# Side-chain changes in a minibinder against a DUF2730 family protein

The target was a DUF2730 family protein from Desulfoluna.

Target sequence: MDQHPADYASLRFWFNIVQYLITLAVSLYVWLNSRLNAKARELKELARRLDTAKNQMDGRITRLETDMAHALSHEDLAAVYDRLNDMAEQVAGLSGKMDGVKGTVDMIQAHLLNDH

Starting binder sequence: SIMEKIKKLTKKFIETIDDLLDVVENAPYESKEEFKKKYKKALKDEEKANKDLVEAVDELDEELNN

Predicted complex (target, then binder):
């Protein structure tokens, strides 16, 4: 008729261990996901800053083309404008590269969600 | 951290672009020799900043793939 208190206490102890392990696993998952989200947000902000810089650069180049047509020879201007336009494309390329790395972060997060 | 490195290099890269544009915008007010000297230096600074930023972003990309 007497039940063994050790049997109940053993089951309760095992259940508590499982609960702590689950809590630890959830906490680690939340921490990792939060860290990846922070990297993704920073990469997007840097890409936005580069896009803004390119738009401002394009505007300054356009004003230069207007103003410099009266100040320097056409040959000197052409070489400078070609190089400035190349640099505008370098800025856009770097923005695209940062977006690509953000895509890698997003893929890692999706993999973690789908496998767990 | 690599993200702080990338932030600093992004700021530096944008600064080199602004400096180059300032050099070109000031060209009518300087001698050709002074302009060419400043233009060559600004180009070199921009090329280095571009290379450094690309390398830092590639380092992060490699870290994420390991």
């Amino acid at each position: 008729m007497d039940q063994h208190p050790a049997d109940y206490a053993s089951l309760r102890f095992w259940f508590n261990i499982v609960q702590y392990l689950i809590t630890l696993a959830v906490s680690l998952y939340v921490w990792l996901n939060s860290r990846l989200n922070a990297k993704a947000r920073e990469l997007k902000e840097l890409a936005r800053r580069l896009d803004t810089a390119k738009n401002q650069m394009d505007g300054r180049i356009t004003r230069l083309e207007t103003d410099m047509a009266h100040a320097l020879s056409h040959e000197d201007l052409a070489a400078v404008y070609d190089r400035l336009n190349d640099m505008a494309e370098q800025v856009a390329g770097l923005s695209g590269k940062m977006d690509g790395v953000k895509g890698t972060v997003d893929m890692i997060q999706a993999h973690l969600l789908n496998d767990h | 951290s690599i993200m702080e490195k990338i932030k600093k290099l992004t700021k530096k890269f944008i600064e080199t672009i602004d400096d180059l544009l300032d050099v070109v915008e000031n060209a009518p007010y300087e001698s050709k020799e002074e302009f060419k000297k400043k233009y060559k230096k600004a180009l070199k600074d921009e090329e280095k900043a571009n290379k450094d930023l690309v390398e830092a972003v590639d380092e992060l990309d490699e870290e994420l793939n390991n």

All structures and binding outcomes were computational predictions, not measurements.

## The helix faces along target Leu50, Arg83 and Leu94

The first design combined K7R, F13L, L43V and V54N. On the target, Lys7 had contacted Leu46; Phe13, Leu50, Val91 and Leu94; Leu43, Arg83 and Met87; and Val54, Leu94. The variant was predicted to bind better and became the parent sequence, the basis for subsequent changes and comparisons. Arg7 formed a salt bridge with target Glu42 and Asn54 a hydrogen bond to target Lys97, while Leu13 and Val43 made less contact. The polar pairings may have outweighed the lost packing.

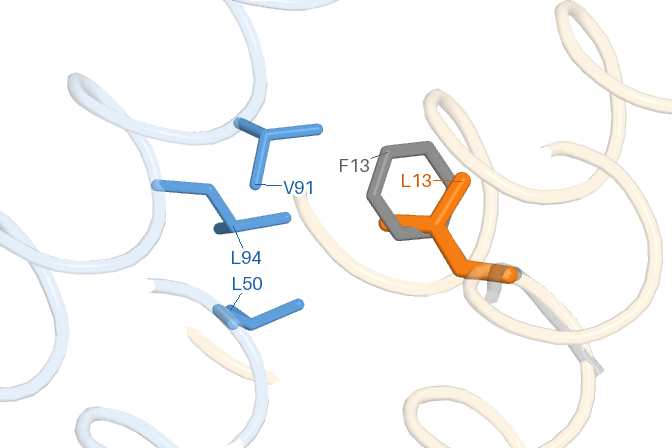
F13L, with the old side chain in gray, the new in orange, and target Leu50, Val91 and Leu94 in blue. The close-ups each come from a single predicted structure, whose polar contacts are dashed; the description keeps to bonds found in a majority of the models.

R7K, L13R, Y39F and N50G altered residues that had, respectively, paired with target Glu42, grazed Leu50 and Leu94, contacted Val80 and brushed Gln90. When these changes were made, predicted binding weakened. Arg13 hydrogen-bonded to target Gln90, but the Glu42 salt bridge disappeared. That loss, or a charge placed near leucines, may have been responsible.

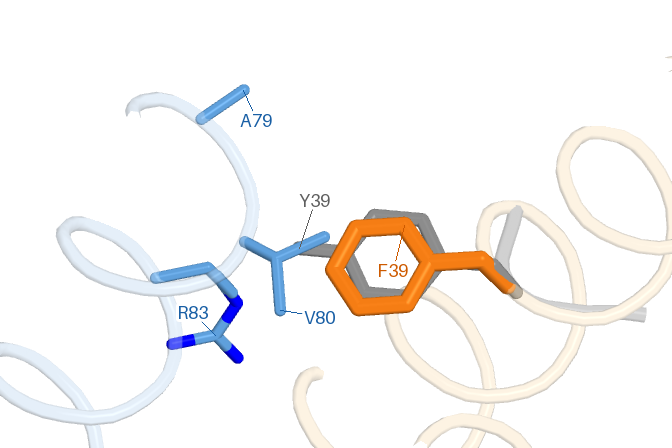
Y39F beside target Ala79, Val80 and Arg83.

Y29K changed a residue with no stable target contact, and E46F one that had paired with target Arg83 and touched Met87. With both, the binder likely ranked above the parent sequence, which it replaced. Lys29 remained unengaged, whereas Phe46 lay against target Met87 and Val91, suggesting that this nonpolar patch suited a ring better than a carboxylate.

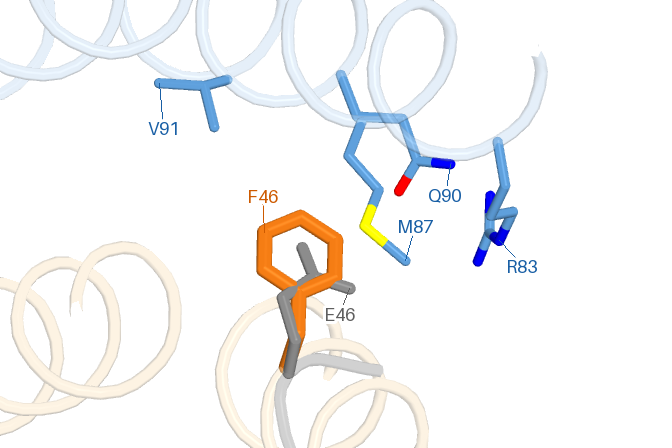
E46F beside target Arg83, Met87, Gln90 and Val91.

Y39F, V43L, N50G and N54K replaced residues that had touched target Val80 and Met87 and hydrogen-bonded to Gln90 and Lys97, respectively. The variant was predicted to bind worse and was dropped. Phe39 and binder Leu43 reached target Arg83, but this apparently did not compensate for losing the asparagine hydrogen bonds. Glycine may also have loosened the helix.

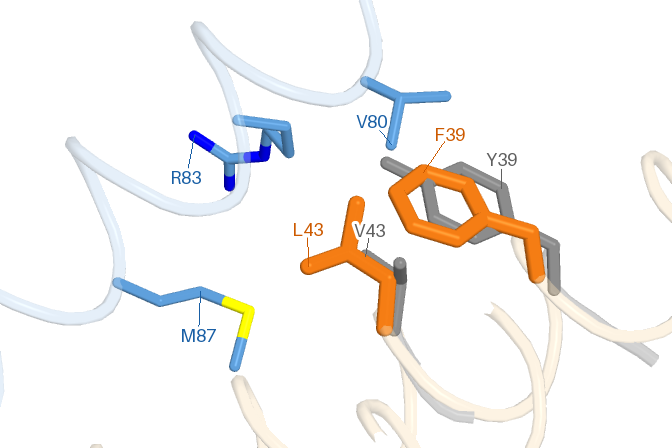
Y39F and V43L beside target Val80, Arg83 and Met87.

## The surfaces around target Arg60 and Met98

R7E and E25D altered salt bridges: Arg7 had engaged target Glu42 and Leu46, and Glu25 target Arg60 and Leu64. When both changes were made, predicted binding was far worse, and no reliable complex emerged. Repulsion between Glu7 and target Glu42, or aspartate's shorter reach, could have contributed.

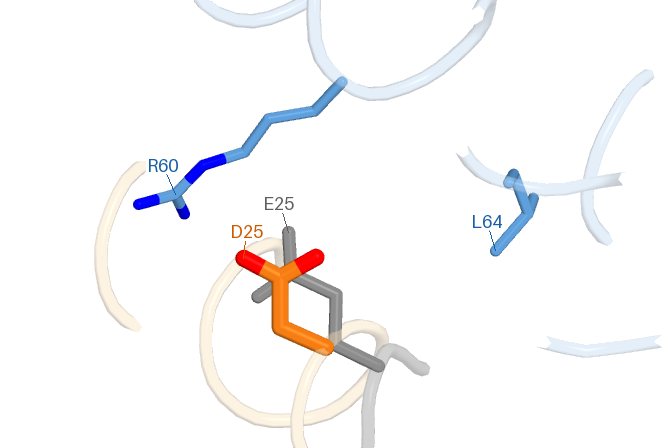
E25D with target Arg60 and Leu64.

L53T and D61E came next; Leu53 had contacted target Leu94 and Met98, and Asp61 target Val101. With these changes, the binder likely ranked alongside the parent sequence, which was retained. Thr53 kept only target Leu94, and Glu61 still touched Val101. A smaller, uncharged residue at position 53 seemed tolerable.

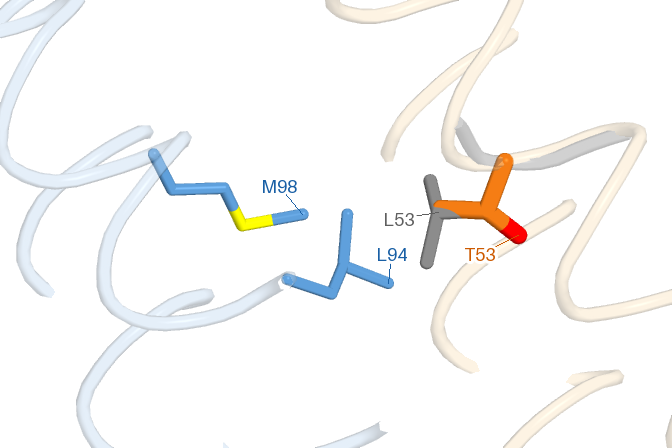
L53T beside target Leu94 and Met98.

L53W enlarged the same leucine, while D58E lengthened the salt-bridge partner of target Lys97. The variant was predicted to bind far worse and was discarded. It could not be placed with confidence, perhaps because tryptophan was too bulky for the space beside target Leu94 and Met98.

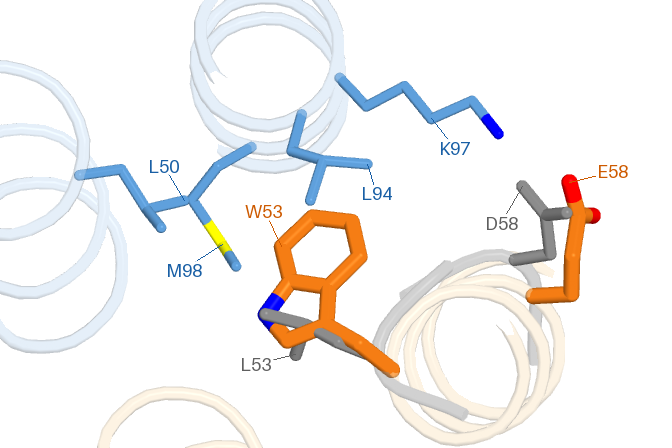
L53W and D58E with target Leu50, Leu94, Lys97 and Met98.

Another design carried R7E, L21E, F35Y and F46L. Arg7 had engaged target Glu42 and Leu46; Leu21, target Met57, Arg60 and Leu84; Phe35, target Val80; and Phe46, target Met87 and Val91. With these changes, the binder likely ranked far below the parent sequence. Its position was uncertain, but charge reversal at position 7 and a buried carboxylate at 21 were plausible causes.

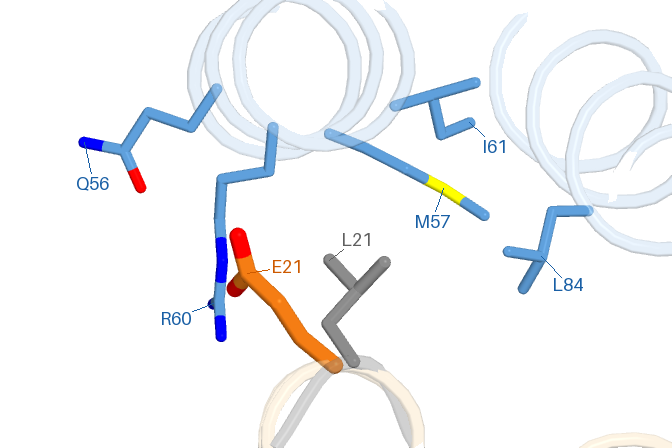
L21E, overlaid on the parent's pose, with target Gln56, Met57, Arg60, Ile61 and Leu84.

L21M changed that same Leu21, and E47D shortened a residue paired with target Arg83. When these changes were made, predicted binding improved, and the design became the parent sequence. Met21 kept leucine's contacts and added target Ile61, while Asp47 preserved the salt bridge. The longer, flexible methionine may have filled the site better, although neither change was tested alone.

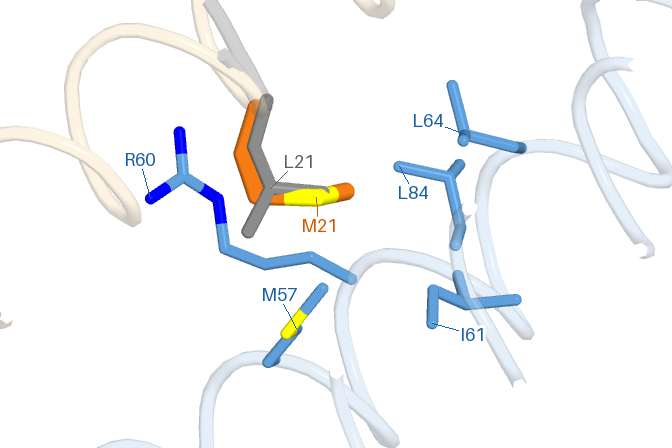
L21M beside target Met57, Arg60, Ile61, Leu64 and Leu84.

## The nonpolar stretches at target Met87, Leu46 and Leu94

L20Y and V43M enlarged residues that had both touched target Met87, with Leu20 also meeting Leu84. The variant was predicted to bind far worse and was dropped. Both new side chains reached target Arg83, but binder Val24, Glu25 and Phe35 lost contact with target Leu84, Leu64 and Val80, respectively. The added bulk may have wedged the helices apart.

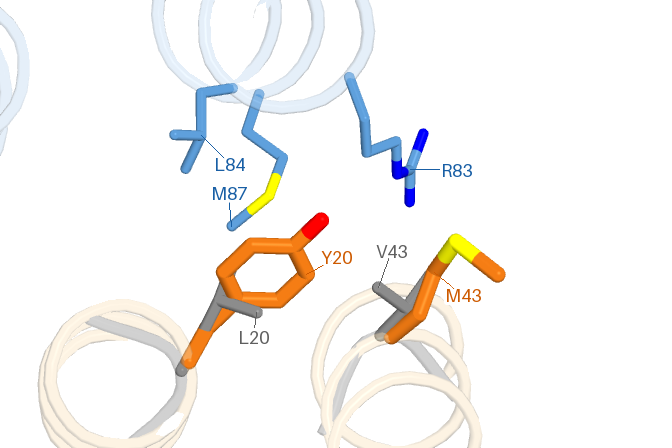
L20Y and V43M beside target Arg83, Leu84 and Met87.

R7E was then paired with T10I; Arg7 had engaged target Glu42 and Leu46, and Thr10 target Leu46 and Leu50. With both, the binder likely ranked far below the parent sequence. Glu7 found a salt bridge with target Arg49 and Ile10 reached Met98, but binder Met3 and Ile14 lost contacts. The new pairing apparently could not replace the one with target Glu42.

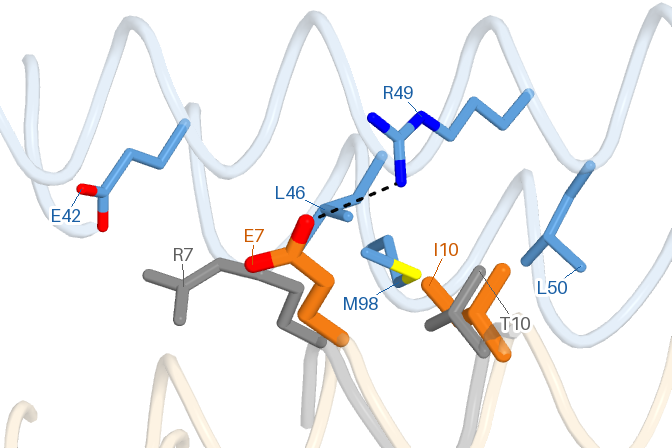
T10I and R7E beside target Glu42, Leu46, Arg49, Leu50 and Met98.

L13Y and V57Q replaced a leucine that had grazed target Leu50 and Leu94 and a valine lying against target Lys97 and Met98. When both changes were made, predicted binding weakened. Tyr13 made fuller contact and Gln57 kept valine's partners, but Asn50 lost its hydrogen bond to target Gln90. That loss, or a polar amide beside target Met98, may have outweighed the extra packing.

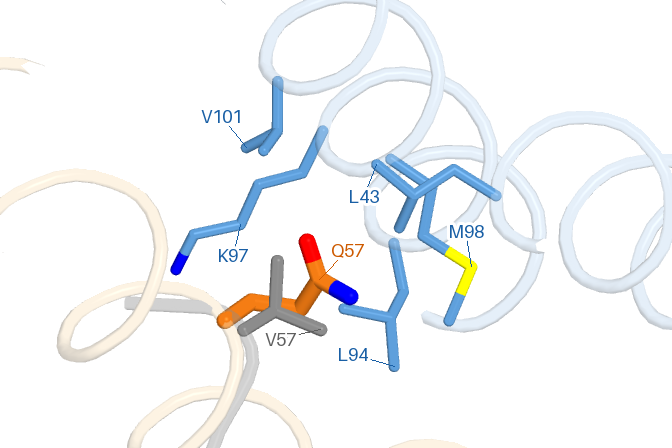
V57Q beside target Leu43, Leu94, Lys97, Met98 and Val101.

## The binder's amino terminus and flanking polar contacts

M3V, E25A, Y39L and N54K were introduced together. Met3 had contacted target Lys39, Glu42 and Leu43; Glu25, target Arg60 and Leu64; Tyr39, target Val80; and Asn54, target Leu94 and Lys97. The variant was predicted to bind far worse and was discarded. No dependable arrangement emerged, so lost packing could not be distinguished from lost polar pairing as the cause.

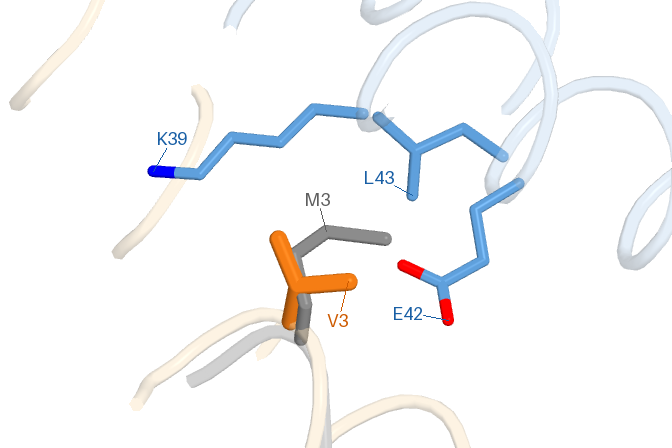
M3V with target Lys39, Glu42 and Leu43.

D18N neutralized a salt-bridge partner of target Arg60, and L53K put a charge where leucine had met target Leu94 and Met98. With these changes, the binder likely ranked far below the parent sequence. The complex was too uncertain to interpret, though lysine would plausibly sit poorly on a nonpolar patch near target Lys97.

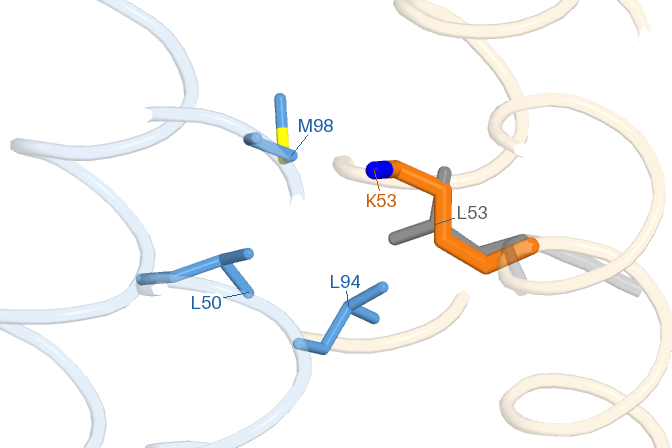
L53K with target Leu50, Leu94 and Met98.

M3H and D22Y replaced the methionine spanning target Lys39, Glu42 and Leu43 and an aspartate paired with target Arg60. When both changes were made, predicted binding fell sharply. His3 retained only target Lys39, and Tyr22 merely skimmed Arg60. Reduced packing and the missing salt bridge may both have mattered.

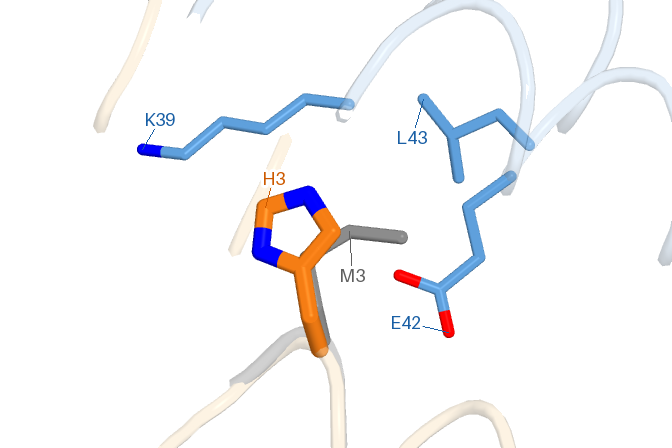
M3H beside target Lys39, Glu42 and Leu43.

R7Y, T10E, L20W and N65H followed. Arg7 had engaged target Glu42 and Leu46; Thr10, target Leu46 and Leu50; Leu20, target Leu84 and Met87; and Asn65, marginally, target Thr104. The variant was predicted to bind far worse and was dropped. It had no well-defined placement, possibly reflecting the removed arginine, a charge among leucines or crowding at position 20.

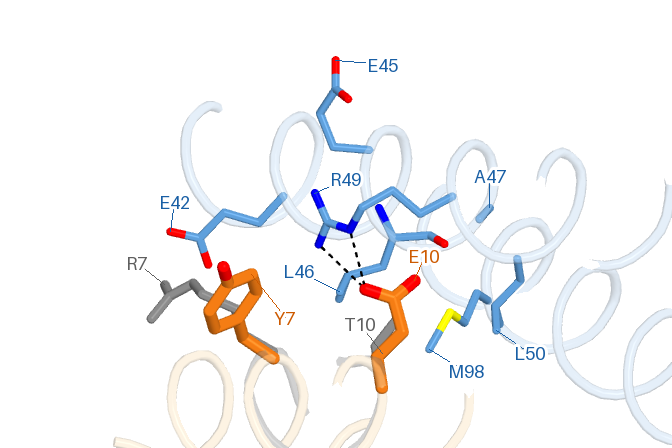
T10E and R7Y with target Glu42, Leu46, Arg49, Leu50 and neighboring residues.

M3A and N50A trimmed the methionine lying on target Lys39, Glu42 and Leu43 and the asparagine hydrogen-bonded to target Gln90. With both, the binder likely ranked far below the parent sequence. Ala3 only brushed target Glu42, and Ala50 target Leu94. Alanine probably lacked the reach for the first site and could not supply the hydrogen bond at the second.

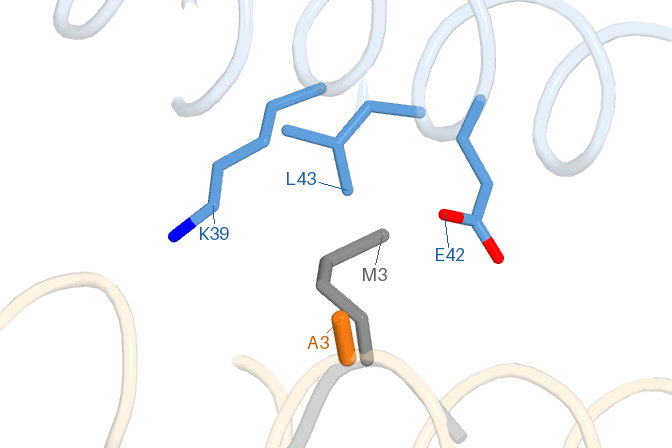
M3A beside target Lys39, Glu42 and Leu43.

## The whole interface

The best design carried K7R, F13L, L21M, Y29K, L43V, E46F, E47D and V54N. It was predicted to bind far better than the starting sequence, with a confidently modelled interface.

Final binder sequence: SIMEKIRKLTKKLIETIDDLMDVVENAPKESKEEFKKKYKKAVKDFDKANKDLNEAVDELDEELNN

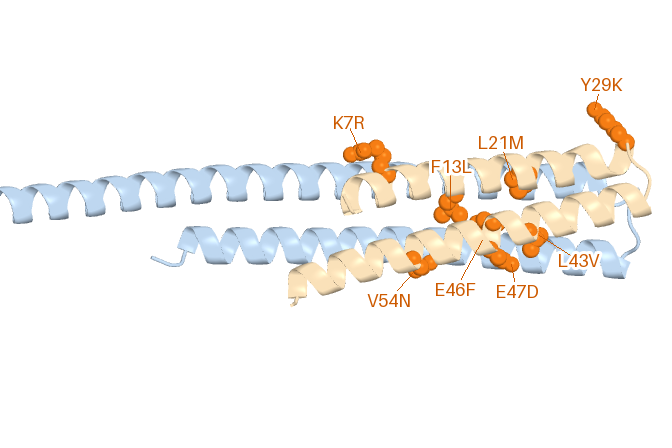
The final complex, with the target in pale blue, the binder in pale orange and the changed side chains as orange spheres.

The predictions favored a long nonpolar face spread over both binder helices. Met3 covered target Lys39, Glu42 and Leu43; Met21 reached target Met57, Ile61 and Leu84; Leu20, Val43 and Phe46 surrounded target Met87; and Leu53 and Val57 met target Met98. Complementary polar groups bordered this face: Arg7 for target Glu42; acids at 18, 22 and 25 for target Arg60; acids at 47 and 58 for target Arg83 and Lys97; and asparagines at 50 and 54 for target Gln90 and Lys97.

The predictions disfavored designs with an acid at binder position 7, charges at 10, 13, 21 or 53, large aromatics at 20 or 53, or replacements for Met3, Asn50 or Asn54. Because changes always came in groups, these preferences remained inferences. Overall, the favored side chains matched their sites in size and polarity, and added contacts did not by themselves improve predicted binding.